The target is an Hpt domain-containing protein from Agathobacter.

Target sequence, whose residues are named without a prefix: MNEIERLREKGCHVDEAIARCGGDDAFYLELVQLALAKERYEGIKLLLETKNYKGAFEAAHALKGVVINLSLTPMEQIAIDMTEKLRPQQPVDLSEDLTALLQWRDSLEACM

Starting antibody Fv, with heavy (H:) and light (L:) chains each numbered sequentially: VH: QVQLVQSGAEVKKPGSSVKVSCKASGYTYDNYRIHWVRQAPGQGLEWIGYIKTGTGEAEYNQNFKDKATITADESTNTAYMELSSLRSEDTAFYFCARMTQISSYWGQGTTVTVSS VL: DIQLTQSPSSLSASVGDRVTMSCKSSQSVYDETFGKNLLAWYQQKPGKAPKLLIYWASTLQSGVPSRFSGSGSGTDFTLTISSLQPEDIATYYCHQQYSGVTFGGGTKLEIK

Modelled complex:
Amino acid sequence: MNEIERLREKGCHVDEAIARCGGDDAFYLELVQLALAKERYEGIKLLLETKNYKGAFEAAHALKGVVINLSLTPMEQIAIDMTEKLRPQQPVDLSEDLTALLQWRDSLEACM
Amino acid sequence: QVQLVQSGAEVKKPGSSVKVSCKASGYTYDNYRIHWVRQAPGQGLEWIGYIKTGTGEAEYNQNFKDKATITADESTNTAYMELSSLRSEDTAFYFCARMTQISSYWGQGTTVTVSS
Amino acid sequence: DIQLTQSPSSLSASVGDRVTMSCKSSQSVYDETFGKNLLAWYQQKPGKAPKLLIYWASTLQSGVPSRFSGSGSGTDFTLTISSLQPEDIATYYCHQQYSGVTFGGGTKLEIK
């Protein structure tokens, strides 16, 4: 079972995203690897820990765009919810959201 | 690692045809694009076309639609480009490449010489 | 399809010089889905296959020296070498896959 099939089994709507990538599975997988890079998620975690809610909102909003465009479906609602909770740019508890997000990131990275 | 290895140099007479192969290794998935690029002596890079290896669908530069035929054999991970009705101006280096927006892997190039 | 026009066609400079070259596209290569200008720069040395230097207009490929940089947006793009080195003797091509697949005509760089 290849990477595309493993992502599909996890609930990602990969066919939609591959179509946006011109039907190029290899290119799609390159973009998924960039989107799942641990540094991105550790960066969001650090922004929240240092109470930089403006930066956290901007990072969550960017992540939402990326996960939707790549059809990383299990992460989409989590990223949307985080973005909306951060939109006021004021203190908010995102510990459950971040835990779920990191768990899905790890699960999808394992498909790679 | 992704590697592309092309078939060897060809010397052909005008009016004949040639088929260049490009064998890919290091891929674990079925569908990717192999591009073909021409470079005549002292000239720039000229895109010929690509094939989606999983579907066999090919796209061509309009200037090459009547010259080149691109095919692929999934069982051997090999793409082919056939040039027909060869003329002296078809003398060039021919490269295969796996080019995405963010990465590229190139074959070593194949010289095709067309002379009487 | 998108035409790419490079200028100058050839360029001669001394070691240590700052070198710039231009690529103009006949229409925008900005892709809203990726949020990127889909313009790449390739370096080709004599007898060798082209090497990807820069993708998405300004992102350096891994292993490319930091003296290389790309800039521009929409239709106007620039490749810059901040301090020319002897090994930078090459022809440089811009390339796009946003609409069709095209290379620019190239800029041949020589050292005085």

All structures and changes in binding described here are computed, not measured.

## Trial 1: H:Y29Q and L:G35D

The edits are H:Y29Q and L:G35D. Predicted outcome: a gain of affinity. In CDR-H1, tyrosine H:Y29 lies against A26 and L29. Glutamine keeps these contacts, adds D25 and hydrogen-bonds to E3 through its polar side chain. Position L:35, in CDR-L1, makes no stable target contact before or after. Elsewhere, H:Y27 meets A26 and H:I102 meets L31, while L:T33 loses its backbone hydrogen bond to N69. Neither edit can be credited alone, and both are carried forward.

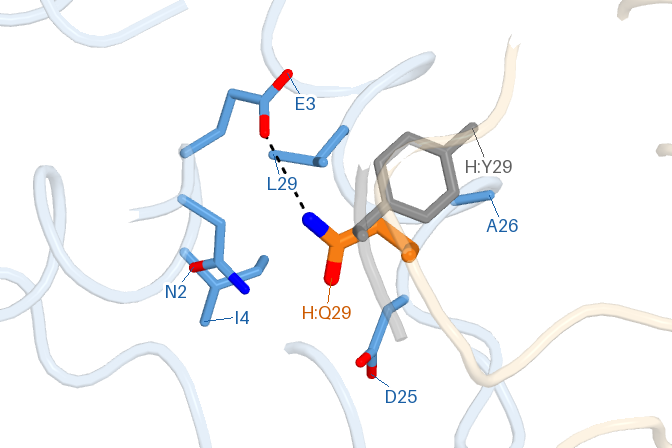
H:Y29Q near E3, D25, A26 and L29, with the old side chain gray, the new one orange and target residues blue. Dashes in these pictures mark polar contacts in a single prediction; the text goes by what most predictions agree on, which may be fewer bonds.

## Trial 2: L:W56V

After L:W56V, predicted binding is sharply reduced. The CDR-L2 tryptophan covers L31 and L34, and with valine no reliable complex is modelled. Valine is also hydrophobic, but probably too short to replace a broad ring over these helical leucines. The tryptophan stays.

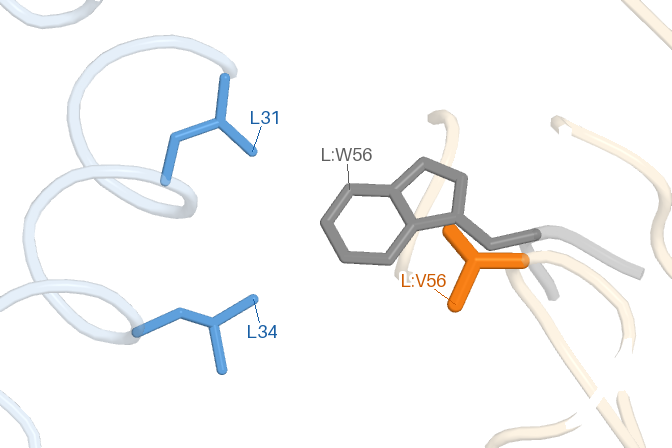
L:W56V beside target residues L31 and L34.

## Trial 3: H:Y27T and H:T100S

It seems that H:Y27T with H:T100S is highly unfavorable to predicted binding. H:Y27 rests on A26, while H:T100, in CDR-H3, contacts F27 and hydrogen-bonds to E30. The edits remove an aromatic ring and a methyl group, so lost packing at either site could explain why the variant cannot be placed with confidence. Neither is kept.

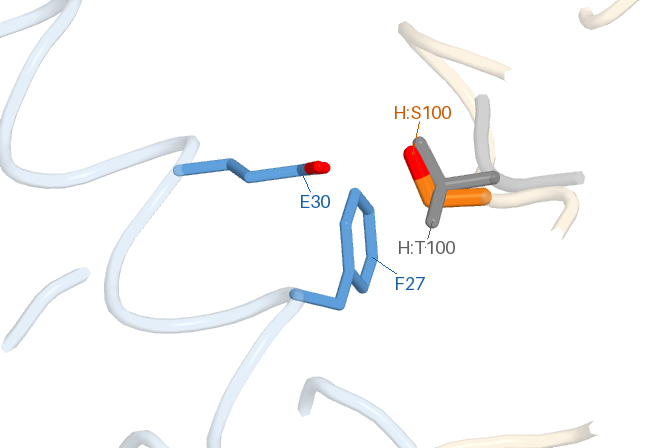
H:T100S near F27 and E30, with the variant laid onto the earlier design's pose.

## Trial 4: H:S103W

This trial tests H:S103W. Predicted outcome: a large loss of affinity. The small hydroxyl of H:S103, in CDR-H3, hydrogen-bonds to E30. Tryptophan removes that hydroxyl and likely crowds the site, and the variant yields no dependable binding geometry. Serine is retained.

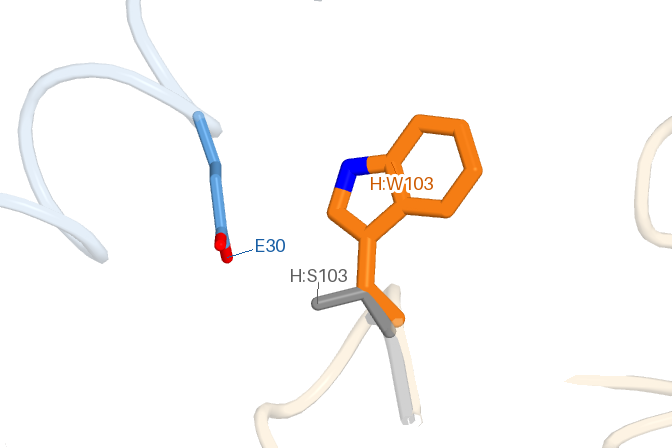
H:S103W beside target residue E30.

## Trial 5: H:T28N and H:Q29I

Modelled binding after H:T28N and H:Q29I falls steeply. These neighboring CDR-H1 residues each hydrogen-bond to E3, and H:Q29 also lies against D25, A26 and L29. Isoleucine cannot form a side-chain hydrogen bond, and asparagine offers a different geometry from threonine. With no trustworthy model of the complex, the cause remains unresolved, and the pair is discarded.

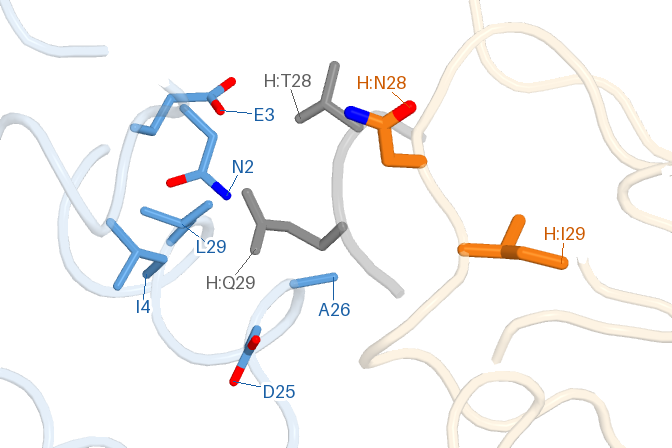
H:Q29I and H:T28N near E3, D25, A26 and L29, with the variant laid onto the earlier design's pose.

## Trial 6: H:Y32I

H:Y32I, placed in the best design so far, appears unfavorable to predicted binding. Either residue only grazes D24 and A26, but nearby H:Q29 loses its hydrogen bond to E3, and H:N31 loses a hydrogen bond and packing with D25. New contacts from H:K52 to G22 and from L:T33 to N69 do not compensate. The tyrosine may support the shape of CDR-H1, and it stays.

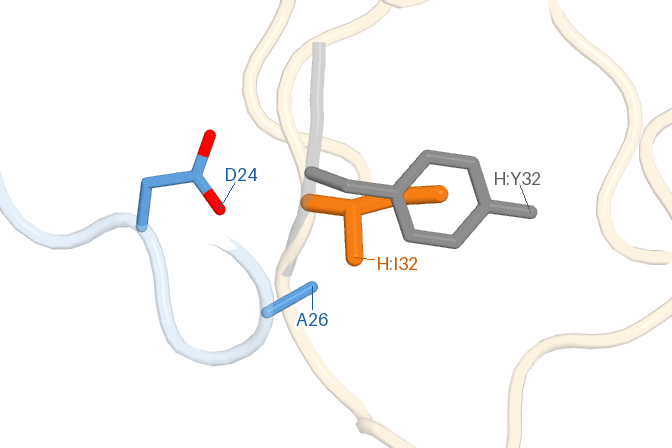
H:Y32I beside target residues D24 and A26.

## Trial 7: H:Y27F

The edit is H:Y27F. Predicted outcome: essentially no change in affinity. Phenylalanine rests on A26 just as tyrosine does, which suggests that the hydroxyl contributes little to this nonpolar contact. The edit is not adopted.

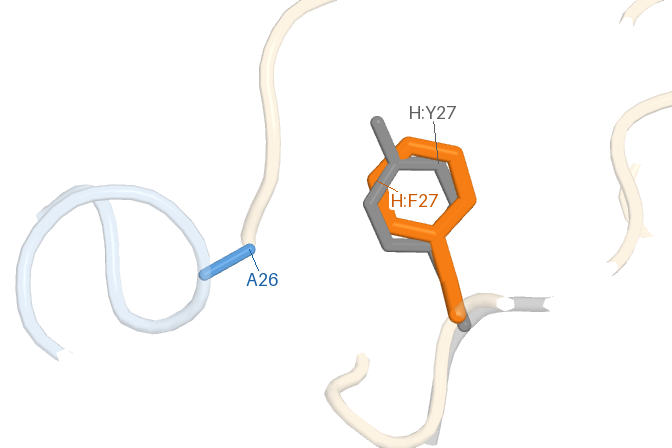
H:Y27F beside target residue A26.

## Trial 8: L:F34M

Binding after L:F34M is predicted to weaken. In CDR-L1, the phenylalanine sits against F27 and L31, whereas methionine only brushes L31 and N69. A flexible chain is probably a poor substitute for a flat ring next to the target's aromatic F27. Phenylalanine is retained.

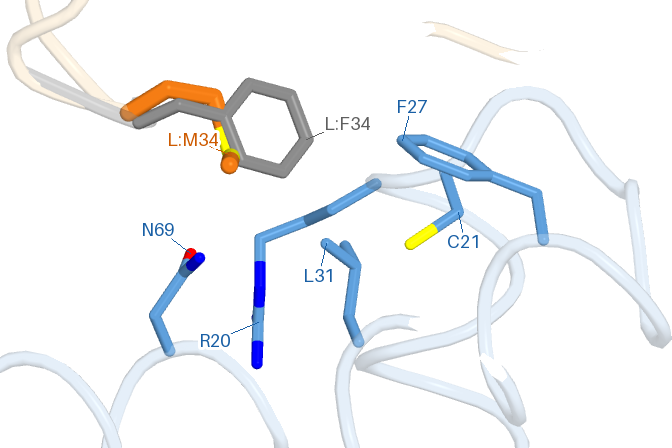
L:F34M near R20, C21, F27, L31 and N69.

## Trial 9: H:R33Q and H:R98N

H:R33Q with H:R98N seems inconsequential for predicted binding. H:R33, in CDR-H1, gives up its hydrogen bond to the G22 backbone, and the glutamine only skims D24. H:R98, in CDR-H3, loses its salt bridge with D24, and the asparagine has no lasting contact. Meanwhile, H:K52 bonds to the G22 backbone and L:F34 reaches C21. These gains may offset the losses, or the arginine contacts with this target loop may be worth little. Neither edit is carried forward.

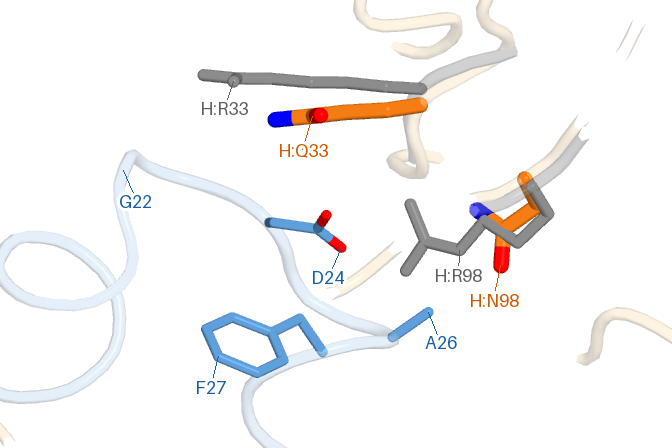
H:R33Q and H:R98N near G22, D24, A26 and F27.

## Trial 10: H:Q29V

This trial tests H:Q29V. Predicted outcome: a gain of affinity. Valine gives up the glutamine's hydrogen bond to E3 and its contact with L29, and sits against N2, D25 and A26. That hydrogen bond is therefore dispensable in the model, and a compact side chain may fit more easily here. Hydrophobicity alone is an insufficient explanation, since isoleucine fares badly in trial 5, although alongside H:T28N. H:V29 is carried forward.

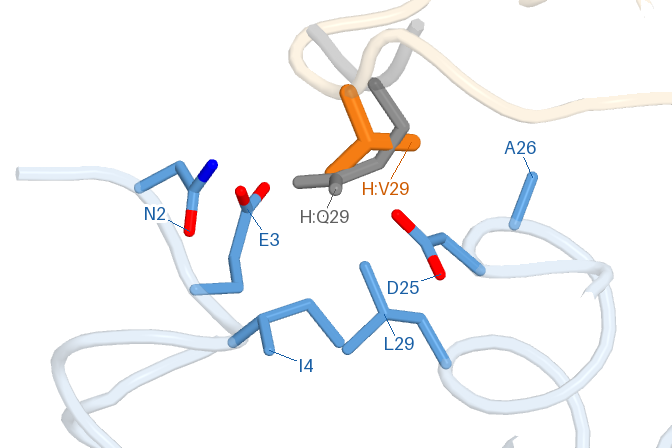
H:Q29V near N2, E3, D25, A26 and L29.

## Trial 11: H:T28K and H:T100H

After H:T28K and H:T100H, computed binding is reduced. Lysine touches E3 without the threonine's hydrogen bond and brings a positive charge close to the target's R6, which probably repels it. Histidine keeps the contact with F27 but loses the packing and hydrogen bond with E30. Either edit could account for the decline, and both threonines stay.

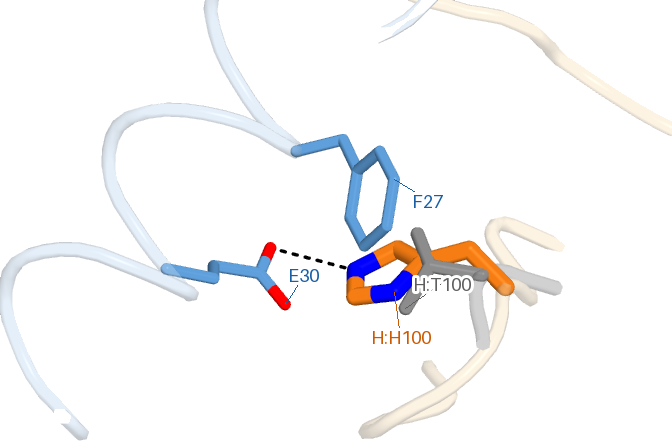
H:T100H beside target residues F27 and E30.

## Trial 12: L:L38N

It seems that L:L38N, placed in the best design so far, is favorable to predicted binding. Neither leucine nor asparagine at this CDR-L1 position holds a contact with the target, but L:F34 gains one with C21. The edit may act indirectly by adjusting the loop that presents this ring, although the contacts do not establish a mechanism. L:N38 is carried forward.

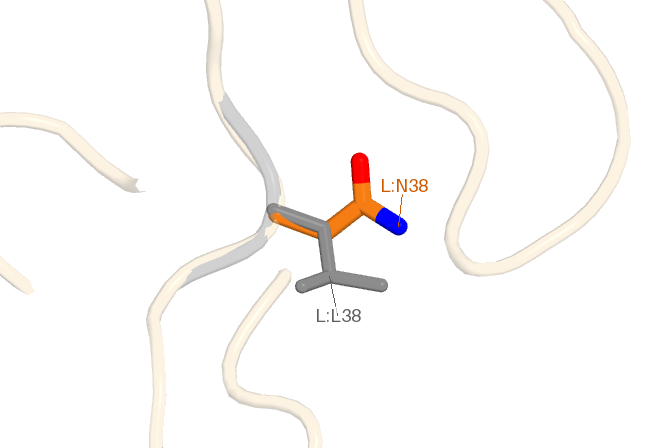
L:L38N, with no target residue close enough to be drawn.

## Trial 13: H:R33K and L:E32D

The edits are H:R33K and L:E32D. Predicted outcome: little change in affinity. Position H:33 keeps its charge but trades the bond to G22 for packing and a backbone hydrogen bond with D24. H:K52 takes over at the G22 backbone, and H:N31 loses its packing against D25. Position L:32, in CDR-L1, has no stable target contact with either acid. The exchanges appear to balance, and neither edit is kept.

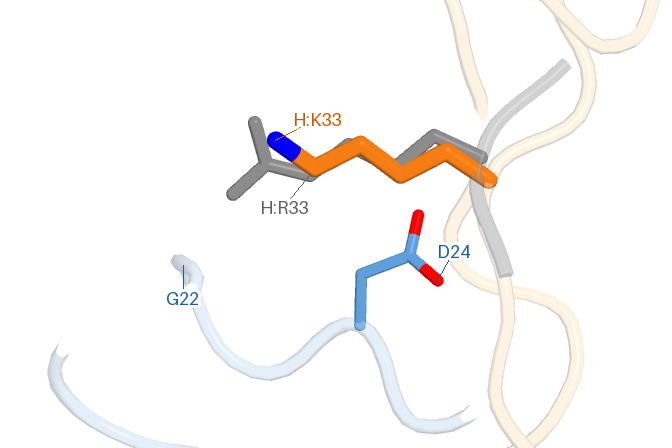
H:R33K beside target residues G22 and D24.

## Trial 14: L:S99I

Modelled binding after L:S99I is about the same. This CDR-L3 position does not engage the target as serine or isoleucine, so the added hydrophobic surface apparently finds no partner. Serine stays.

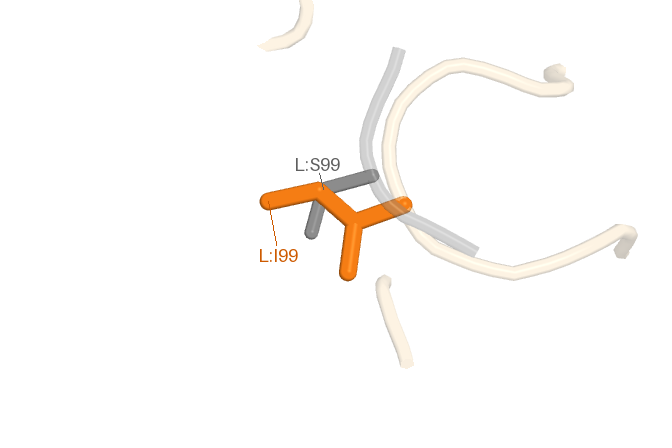
L:S99I, with no target residue near enough to show.

## Trial 15: L:Q97M

L:Q97M appears to matter little to predicted binding. Methionine replaces a polar CDR-L3 side chain with a nonpolar one of similar length, but neither forms a persistent contact with the target. The edit is not adopted.

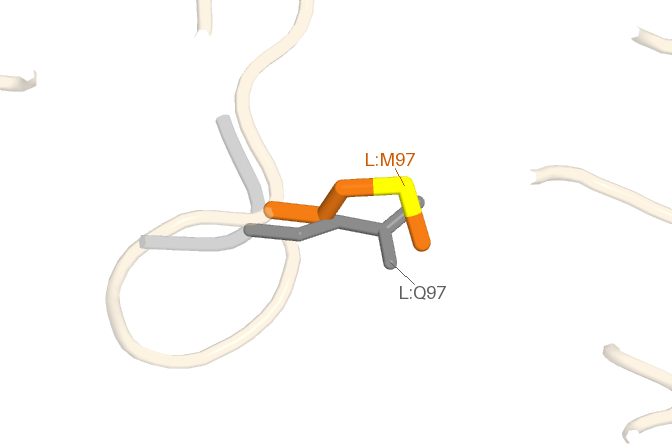
L:Q97M, with no target residue within drawing range.

## Trial 16: H:R33K

This trial tests H:R33K alone. Predicted outcome: no appreciable change in affinity. As in trial 13, lysine moves the contact from G22 to D24, H:K52 bonds to the G22 backbone, and H:N31 no longer packs against D25. The rearrangement thus does not require L:E32D. Arginine stays.

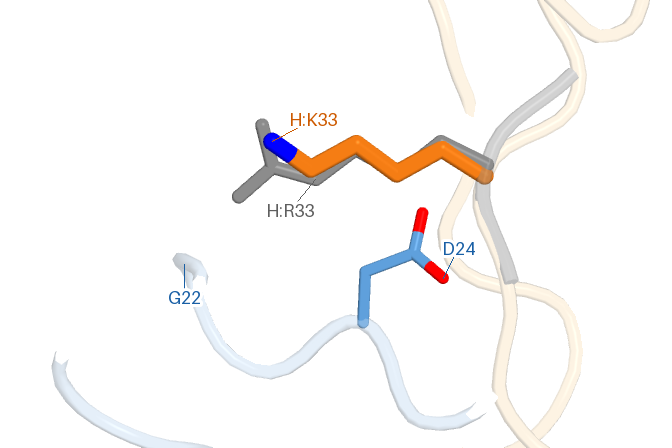
H:R33K near target residues G22 and D24.

## Trial 17: L:E32D

With L:E32D alone, predicted binding is largely unchanged. Aspartate shortens the side chain and preserves its charge, and neither residue holds on to the target. Together with trial 16, this indicates that trial 13 does not conceal opposing effects. Glutamate stays.

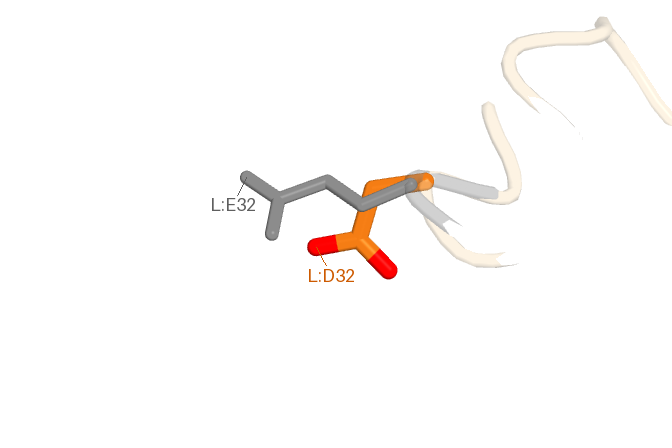
L:E32D, with no target residue close enough to appear.

## Trial 18: H:Y105N and L:Y55N

H:Y105N with L:Y55N seems unfavorable to predicted binding. H:Y105, in CDR-H3, lightly touches E30, and the framework residue L:Y55 lightly touches L34; neither asparagine keeps a contact. L:F34 also loses C21 and F27, and H:N31 loses its packing against D25, despite new contacts from H:Y32 to A26, H:R33 to D24 and H:K52 to G22. One or both tyrosines may help position the binding loops. Both are retained.

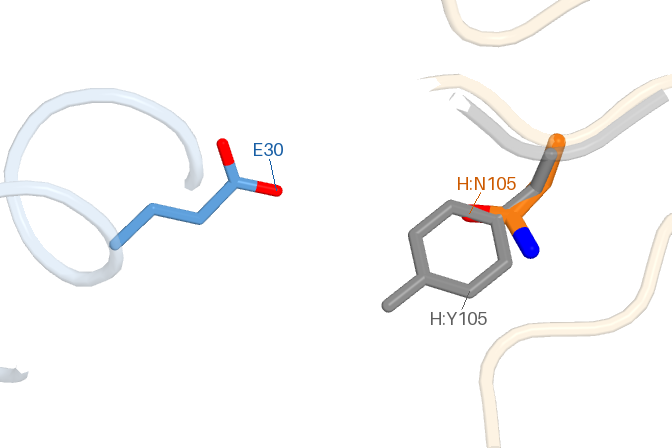
H:Y105N beside target residue E30.

## Final design

The best design overall comes from trial 12 and differs from the start by H:Y29V, L:G35D and L:L38N. Its predicted binding is much better than that of the starting design, and its interface is modelled with confidence.

Final sequence: VH: QVQLVQSGAEVKKPGSSVKVSCKASGYTVDNYRIHWVRQAPGQGLEWIGYIKTGTGEAEYNQNFKDKATITADESTNTAYMELSSLRSEDTAFYFCARMTQISSYWGQGTTVTVSS VL: DIQLTQSPSSLSASVGDRVTMSCKSSQSVYDETFDKNNLAWYQQKPGKAPKLLIYWASTLQSGVPSRFSGSGSGTDFTLTISSLQPEDIATYYCHQQYSGVTFGGGTKLEIK

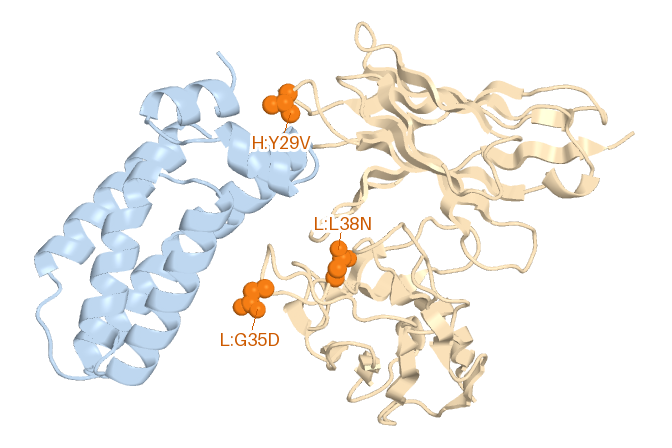
The whole final complex, with the target pale blue, the binder pale orange and side chains that differ from the start as orange spheres.

## What the target wants from a binder

The predictions favor aromatic side chains over the target's helical hydrophobic patch, with L:W56 on L31 and L34 and L:F34 on C21, F27 and L31. Replacing either ring with valine or methionine, respectively, lowers predicted binding. H:Q101 and H:I102 add packing on F27 and L31, and L:T33 contacts R20 and N69, although these positions are untested.

At the acidic residues, the models favor small hydroxyl side chains: H:T100 and H:S103 for E30, and H:T28 for E3. Tryptophan at H:103 is to be avoided, and lysine at H:28 risks repulsion from R6. The evidence for the threonines comes only from paired edits.

Along D25 and A26, the predictions prefer valine to glutamine at H:29 and accept either tyrosine or phenylalanine at H:27, while H:N31 supplies hydrogen bonds. The contacts of H:R33 and H:R98 with the loop from G22 to D24 appear more replaceable.

Positions with little direct contact also matter in the models. Asparagine is favored over leucine at L:38, whereas replacing H:Y32 with isoleucine, or H:Y105 and L:Y55 together with asparagine, is disfavored. The substitutions tried at L:32, L:97 and L:99 offer no predicted benefit.